Side-chain changes in a minibinder designed against a DUF1385 domain-containing protein

The starting design is an 80-residue minibinder that lays two helices against a largely hydrophobic surface of a DUF1385 domain-containing protein from a candidate division WOR-3 bacterium. All structures and effects described here are model predictions, and none has been checked by experiment.

Target sequence: MFASDITPERKTEILTRIARKTVELRLTPVAIVLLESTKPLSFVGSQLMVFFQPIIMALFPFHQYDEIAALLEDRANIEILIQTIEQLEEERRGPKTESEGENGQTKV

Starting binder sequence: QERRRRRREIRRLKLIAKRLLKAIKKLAPVAYEIIREEAYGEGNPELAEALIKMVAENAAVLIKIVDEYLEELEKEEEEA

On binder helix 1, I16, L20 and A23 cover the target from V33 to V44. Binder I24 and L27 meet target F51, and further along, binder A31, I34 and I35 lie against a patch formed by target L25, I55, A58 and L59. Binder E38 forms a salt bridge with target K21. Helix 2 runs back alongside, with binder L51, M54 and V55 around target P54, and binder L62, I65 and Y69 following the target from F51 to L41. Binder N58 hydrogen-bonds to the backbone of target V50.

Each variant carries one change to the binder and is compared with the reference, the most favorable design up to that point, which is initially the starting design.

Variant 1. A17F is predicted to impair binding severely. The original alanine only grazes target L41, and with phenylalanine in its place on helix 1, no reliable complex is obtained. A likely explanation is that the space beside L41 is too narrow for an aromatic ring, however well its hydrophobic character matches the surface.

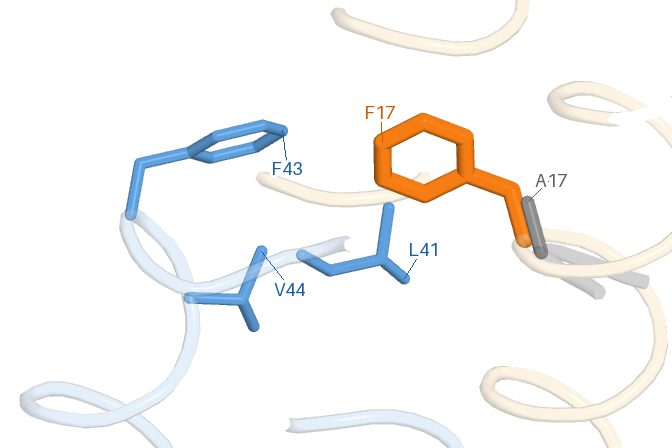
Binder change A17F near target L41, F43 and V44, with the old side chain in gray, the new one in orange and target residues in blue. These views use one predicted model apiece and draw its polar contacts as dashes; the text follows the consensus of the predictions, so the two can differ.

Variant 2. For Y69H, the predicted effect is negative. Tyrosine, at the end of the contact strip on helix 2, rests against both L41 and F43 of the target, whereas histidine keeps only F43. The smaller, more polar ring probably covers this hydrophobic pair less effectively.

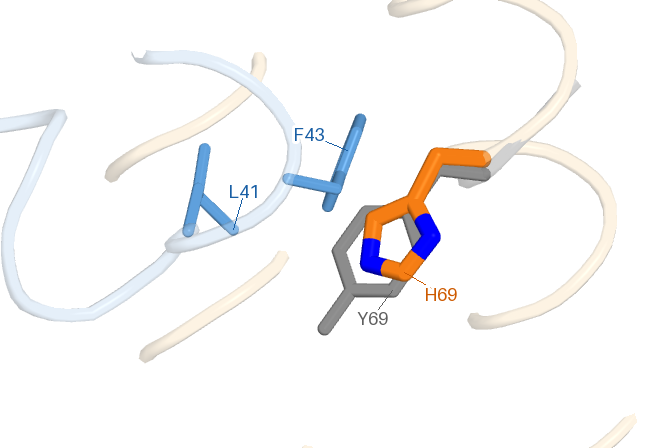
Binder change Y69H beside target L41 and F43.

Variant 3. A23K has a strongly negative predicted effect. The alanine on helix 1 sits against target V33 and L34, and the lysine variant cannot be placed on the target with confidence. Where a methyl group already reaches the surface, a long charged side chain presumably finds neither enough room nor a partner for its charge.

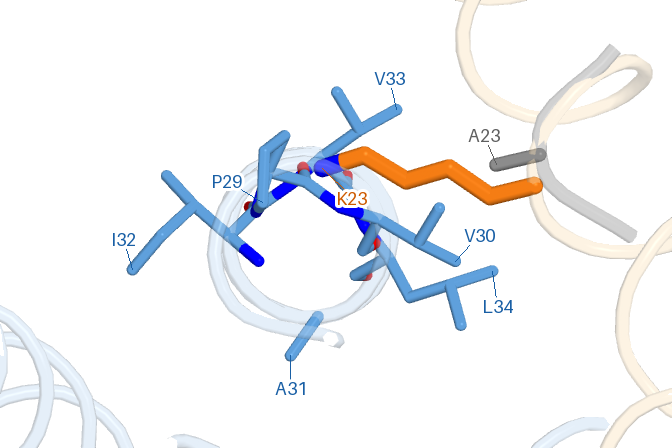
Binder change A23K, with the variant laid onto the earlier design's pose, beside target residues P29 to L34.

Variant 4. I34M is predicted to impair binding substantially. Isoleucine, in the later part of helix 1, contacts target L25 and L59. Methionine keeps both and also reaches target I55, so the contacts do not account for the decline. The reference remains the starting design.

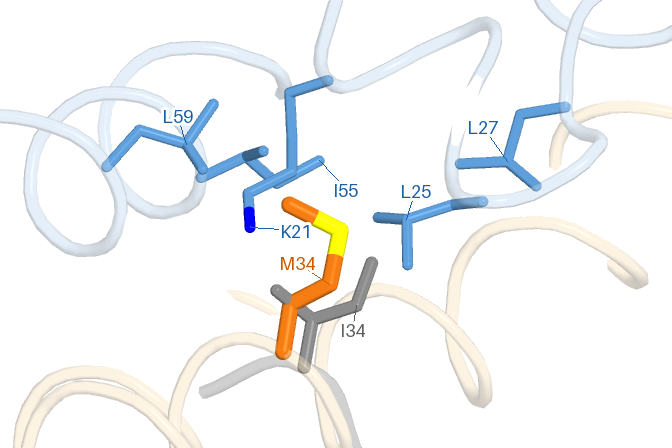
Binder change I34M among target K21, L25, L27, I55 and L59.

Variant 5. With L62V, the predicted effect is strongly negative. This leucine on helix 2 nestles against target Q47, L48 and F51, and shortening it leaves no dependable binding pose. Valine is still hydrophobic, but it probably cannot reach far enough to fill the site, and its branching next to the backbone is less favorable in a helix.

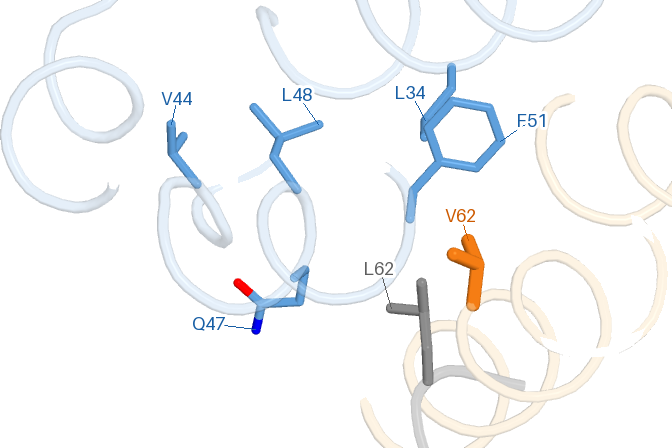
Binder change L62V near target L34, V44, Q47, L48 and F51.

Variant 6. I65L is predicted to improve binding. Isoleucine on helix 2 contacts target F43 and Q47, and leucine retains these while adding target V44. Elsewhere, binder L27 loses its contact with target F52. The two side chains have the same size, so the benefit plausibly comes from shape: leucine branches further from the backbone, which may suit both this hydrophobic patch and the helix. I65L is carried forward into the reference.

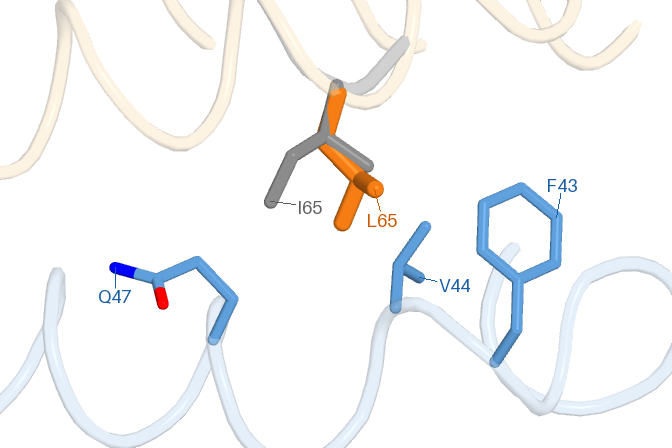
Binder change I65L against target F43, V44 and Q47.

Variant 7. The predicted effect of I16H is strongly negative. Isoleucine, at the start of the contact strip on helix 1, spans target S37, P40 and L41. Histidine touches only P40, and far along the same helix, binder E38 parts from target L59. A flat, polar ring appears to be a poor substitute for an aliphatic side chain against this target loop.

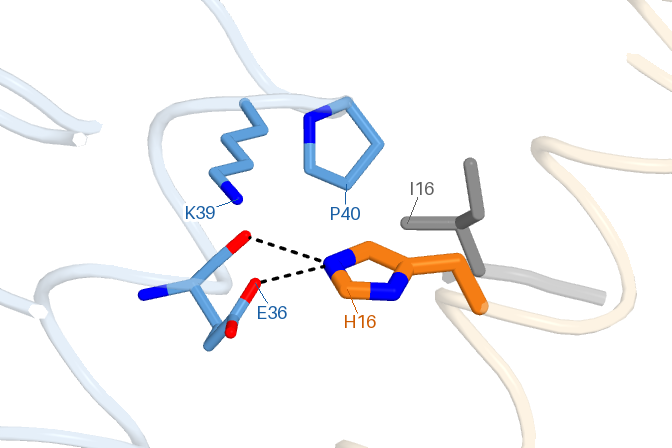
Binder change I16H, with the old binder laid onto the new pose, near target E36, K39 and P40.

Variant 8. V30W is predicted to impair binding markedly. Binder V30, on helix 1, makes only glancing contact with target L27, and the tryptophan variant has no convincing placement on the target. As at binder position 17, a light contact need not signal spare room, and the bulky indole may keep the helix from seating.

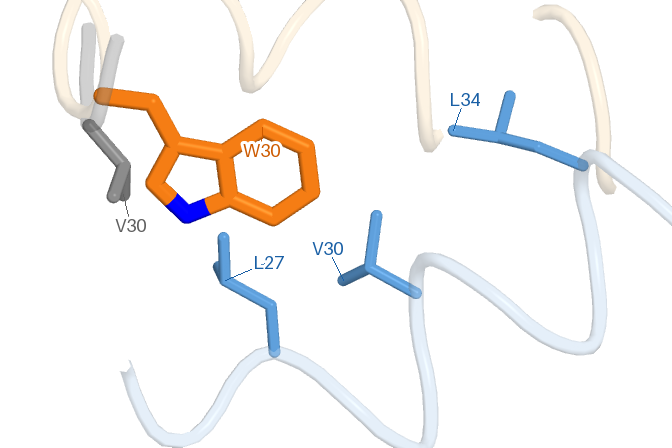
Binder change V30W, with the variant laid onto the earlier design's pose, near target L27, V30 and L34.

Variant 9. For L20M, the predicted effect is positive. Leucine and methionine on helix 1 contact the same target residues, L34, S37 and V44, so a change of partners does not explain the gain. The longer, unbranched and more flexible methionine may simply conform better to the space between them. The reference now carries both I65L and L20M.

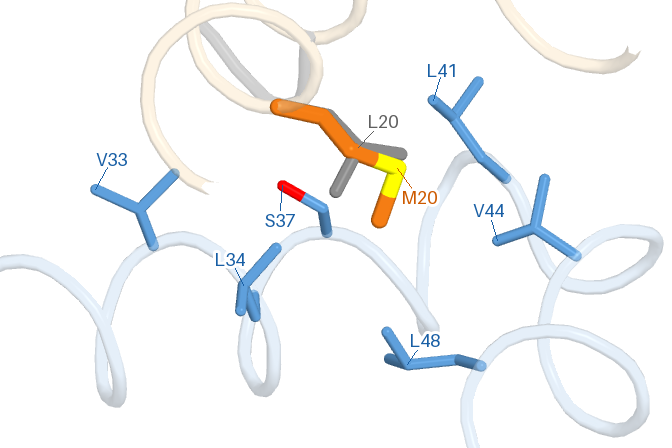
Binder change L20M among target V33, L34, S37, L41, V44 and L48.

Variant 10. I16H, now made on the reference containing M20, is again predicted to impair binding severely. The isoleucine still lies against target S37, P40 and L41, but this time the histidine variant yields no reliable pose at all. The agreement between the two backgrounds supports a preference for aliphatic packing at this end of the interface.

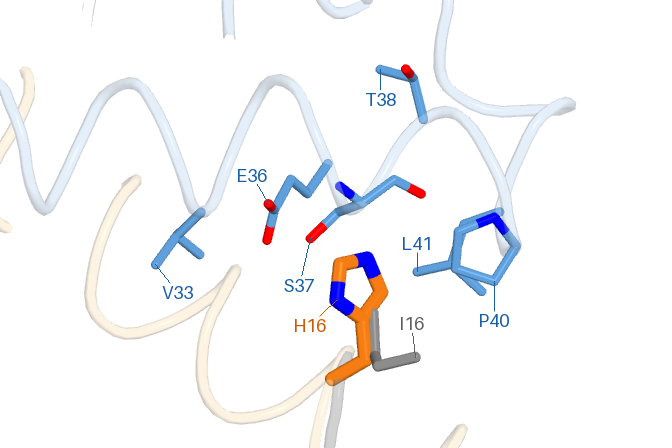
Binder change I16H, with the variant laid onto the earlier design's pose, near target V33, E36, S37, T38, P40 and L41.

Variant 11. I34M, repeated on the updated reference, has an essentially neutral predicted effect. Methionine keeps target L25, gives up L59 and picks up K21, I55 and A58. Around it, binder R19 meets target V33, binder V30 meets target L25, and binder E38 regains the salt bridge to target K21 seen in the starting design. Binder L27, however, loses target L27 and I55. These shifts may offset one another, though they do not clearly explain the contrast with variant 4. Methionine offers no advantage in either background, and I34 is retained.

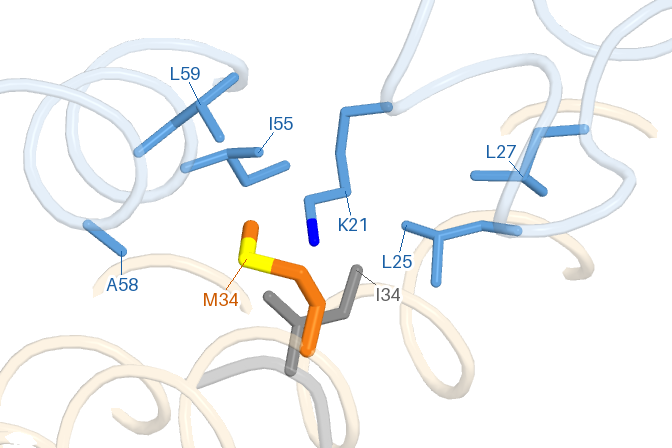
Binder change I34M among target K21, L25, L27, I55, A58 and L59.

Variant 12. M20V is predicted to impair binding. Where methionine sits firmly on target L34, S37 and V44, valine only brushes V33, L34, S37 and L41. Contacts are also lost between binder A23 and target V33, binder L27 and target I55, and binder V61 and target Q47. The predicted order of methionine, then leucine or the shorter valine, suggests that position 20 rewards reach.

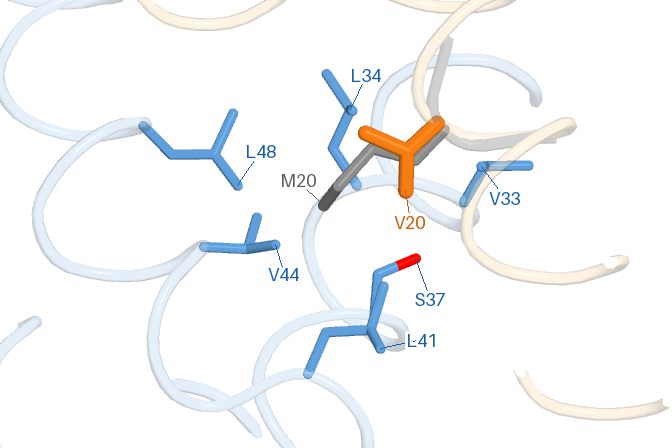
Binder change M20V among target V33, L34, S37, L41, V44 and L48.

Variant 13. L51F has a negative predicted effect. In the reference, this leucine on helix 2 contacts target P54. Phenylalanine keeps P54 and adds target M57, but binder I35 on the other helix loses target A58. The larger ring may win its new contact at the expense of the neighboring helix's fit.

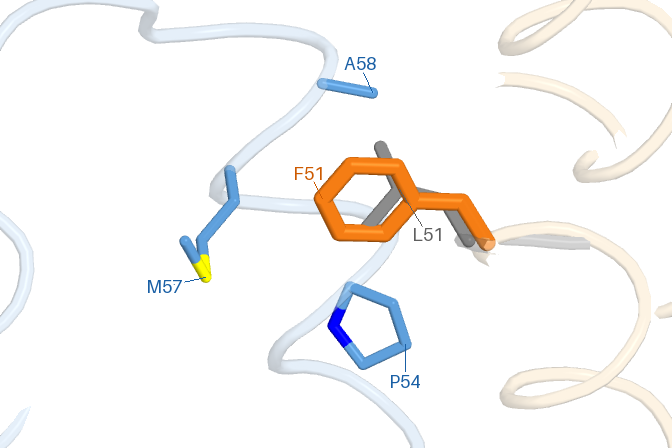
Binder change L51F beside target P54, M57 and A58.

Variant 14. I24L is predicted to impair binding. Isoleucine on helix 1 rests on target F51, and leucine adds target L34 to this, while binder L27 comes away from target I55. Moving the branch point may disturb the packing around F51. The same exchange is favorable at binder position 65, so the choice between these isomers appears to depend on local shape.

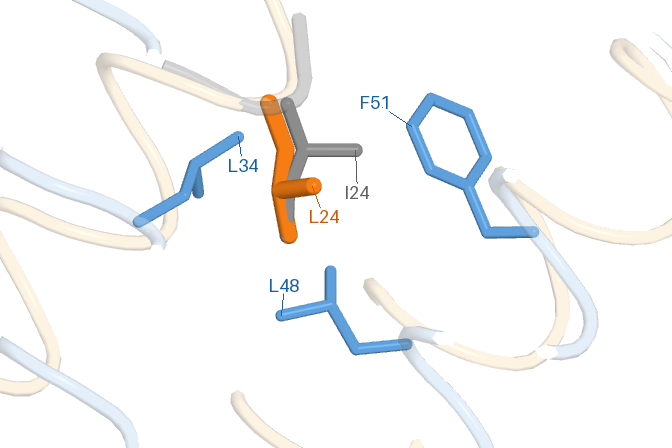
Binder change I24L near target L34, L48 and F51.

Variant 15. For L62S, the predicted effect is strongly negative. The leucine's packing against target Q47, L48 and F51 gives way to a design with no trustworthy pose. Serine is both short and polar, but since nonpolar valine also fares badly here, the loss of side-chain volume is the likelier common cause.

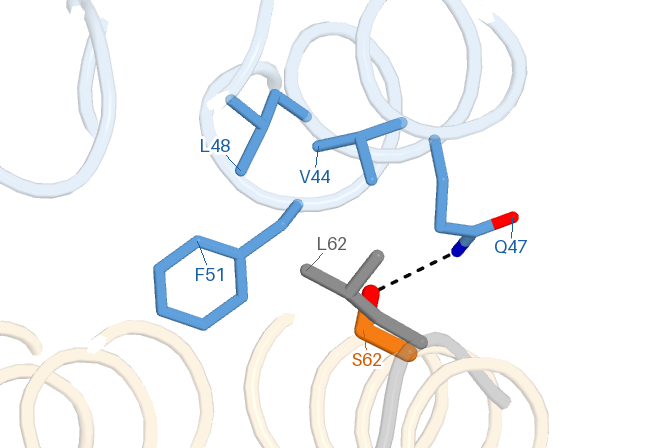
Binder change L62S near target V44, Q47, L48 and F51.

Variant 16. L27Y is predicted to impair binding greatly. Binder L27 lies at the heart of the interface, surrounded by target L27, V30, F51, F52 and I55, and the tyrosine variant cannot be positioned with confidence. This hydrophobic pocket probably cannot accommodate a longer, rigid ring or satisfy its hydroxyl group.

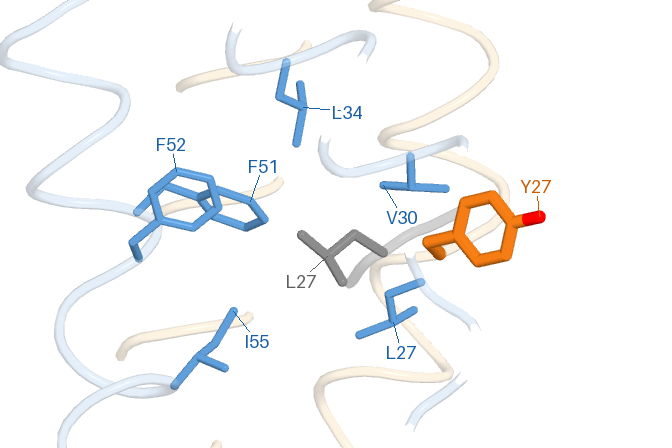
Binder change L27Y, with the variant laid onto the earlier design's pose, among target L27, V30, L34, F51, F52 and I55.

Variant 17. I35L has a large negative predicted effect. Isoleucine on helix 1 contacts target A58, whereas leucine contacts target P54 instead. Further back along the helix, binder L27 loses target I55, and binder M20 trades target L34 for L41. Such distant differences suggest that the new shape shifts how the whole helix sits.

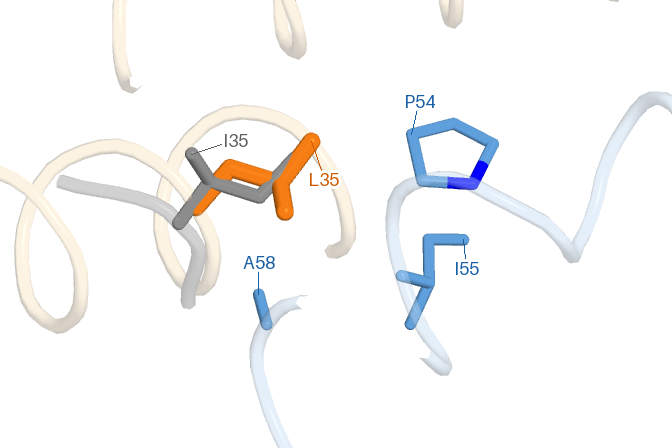
Binder change I35L beside target P54, I55 and A58.

Variant 18. M54F is predicted to impair binding considerably. Methionine on helix 2 touches target P54, and phenylalanine extends this to target V50. Binder V55 also gains target F51, and binder N58 forms a hydrogen bond to target Q47. On helix 1, however, binder M20 exchanges target L34 for L41, binder L27 loses target I55, and binder I34 loses target L25. The rigid ring may tilt the binder toward helix 2, at the cost of more valuable packing on helix 1.

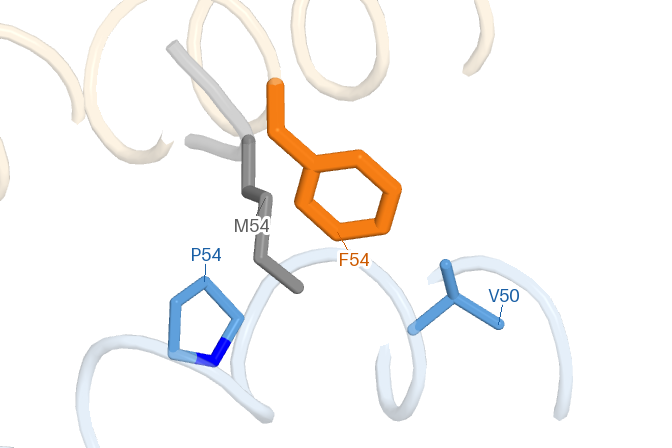
Binder change M54F against target V50 and P54.

Variant 19. E38I is predicted to leave binding about the same. In the reference, this glutamate late in helix 1 lacks its original salt bridge and only skims target A58 and L59, as does the isoleucine that replaces it. The position seems too peripheral for added hydrophobicity to matter, and E38 is kept.

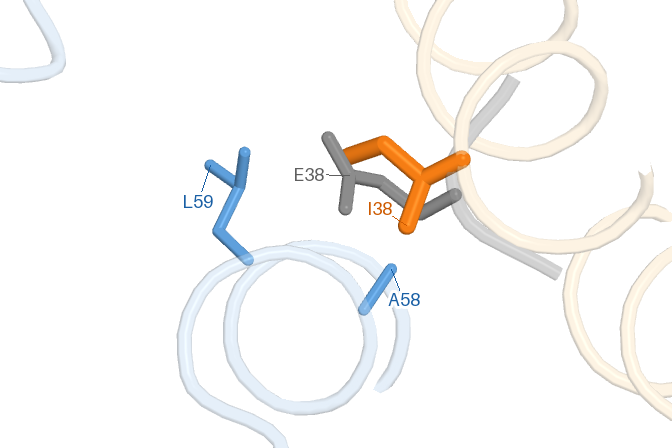
Binder change E38I near target A58 and L59.

The best design overall is variant 9, which combines I65L and L20M. It has a confidently modelled interface and is predicted to bind better than the starting design.

Final binder sequence: QERRRRRREIRRLKLIAKRMLKAIKKLAPVAYEIIREEAYGEGNPELAEALIKMVAENAAVLIKLVDEYLEELEKEEEEA

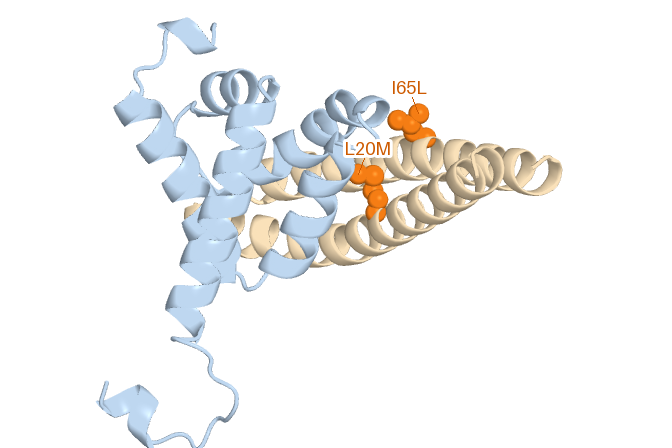
The whole final complex, with the target in pale blue, the binder in pale orange and the side chains that differ from the start as orange spheres.

For this target, the predictions favor closely fitted, mostly aliphatic side chains along both binder helices. At the center, they favor leucine at binder position 27, in the pocket formed by target L27, V30, F51, F52 and I55, and leucine at position 62, against target Q47, L48 and F51, with isoleucine at position 24 also resting on F51. Toward the target's S37 to V44 stretch, the preferred binder residues are isoleucine at 16, a long and flexible methionine at 20, leucine at 65 and tyrosine at 69. At the opposite end, around target L25, P54, A58 and L59, the predictions support keeping binder I34, I35, L51 and M54, while position 38 accepts either glutamate or isoleucine.

The predictions argue against new aromatic bulk at binder positions 17, 27, 30, 51 and 54, lysine in place of the small alanine at 23, histidine at 16 or 69, and shorter side chains at 20 or 62. Exchanges between isoleucine and leucine need to be judged site by site. An extra local contact is not enough for a predicted gain, particularly when it comes with looser packing elsewhere, such as between binder L27 and target I55.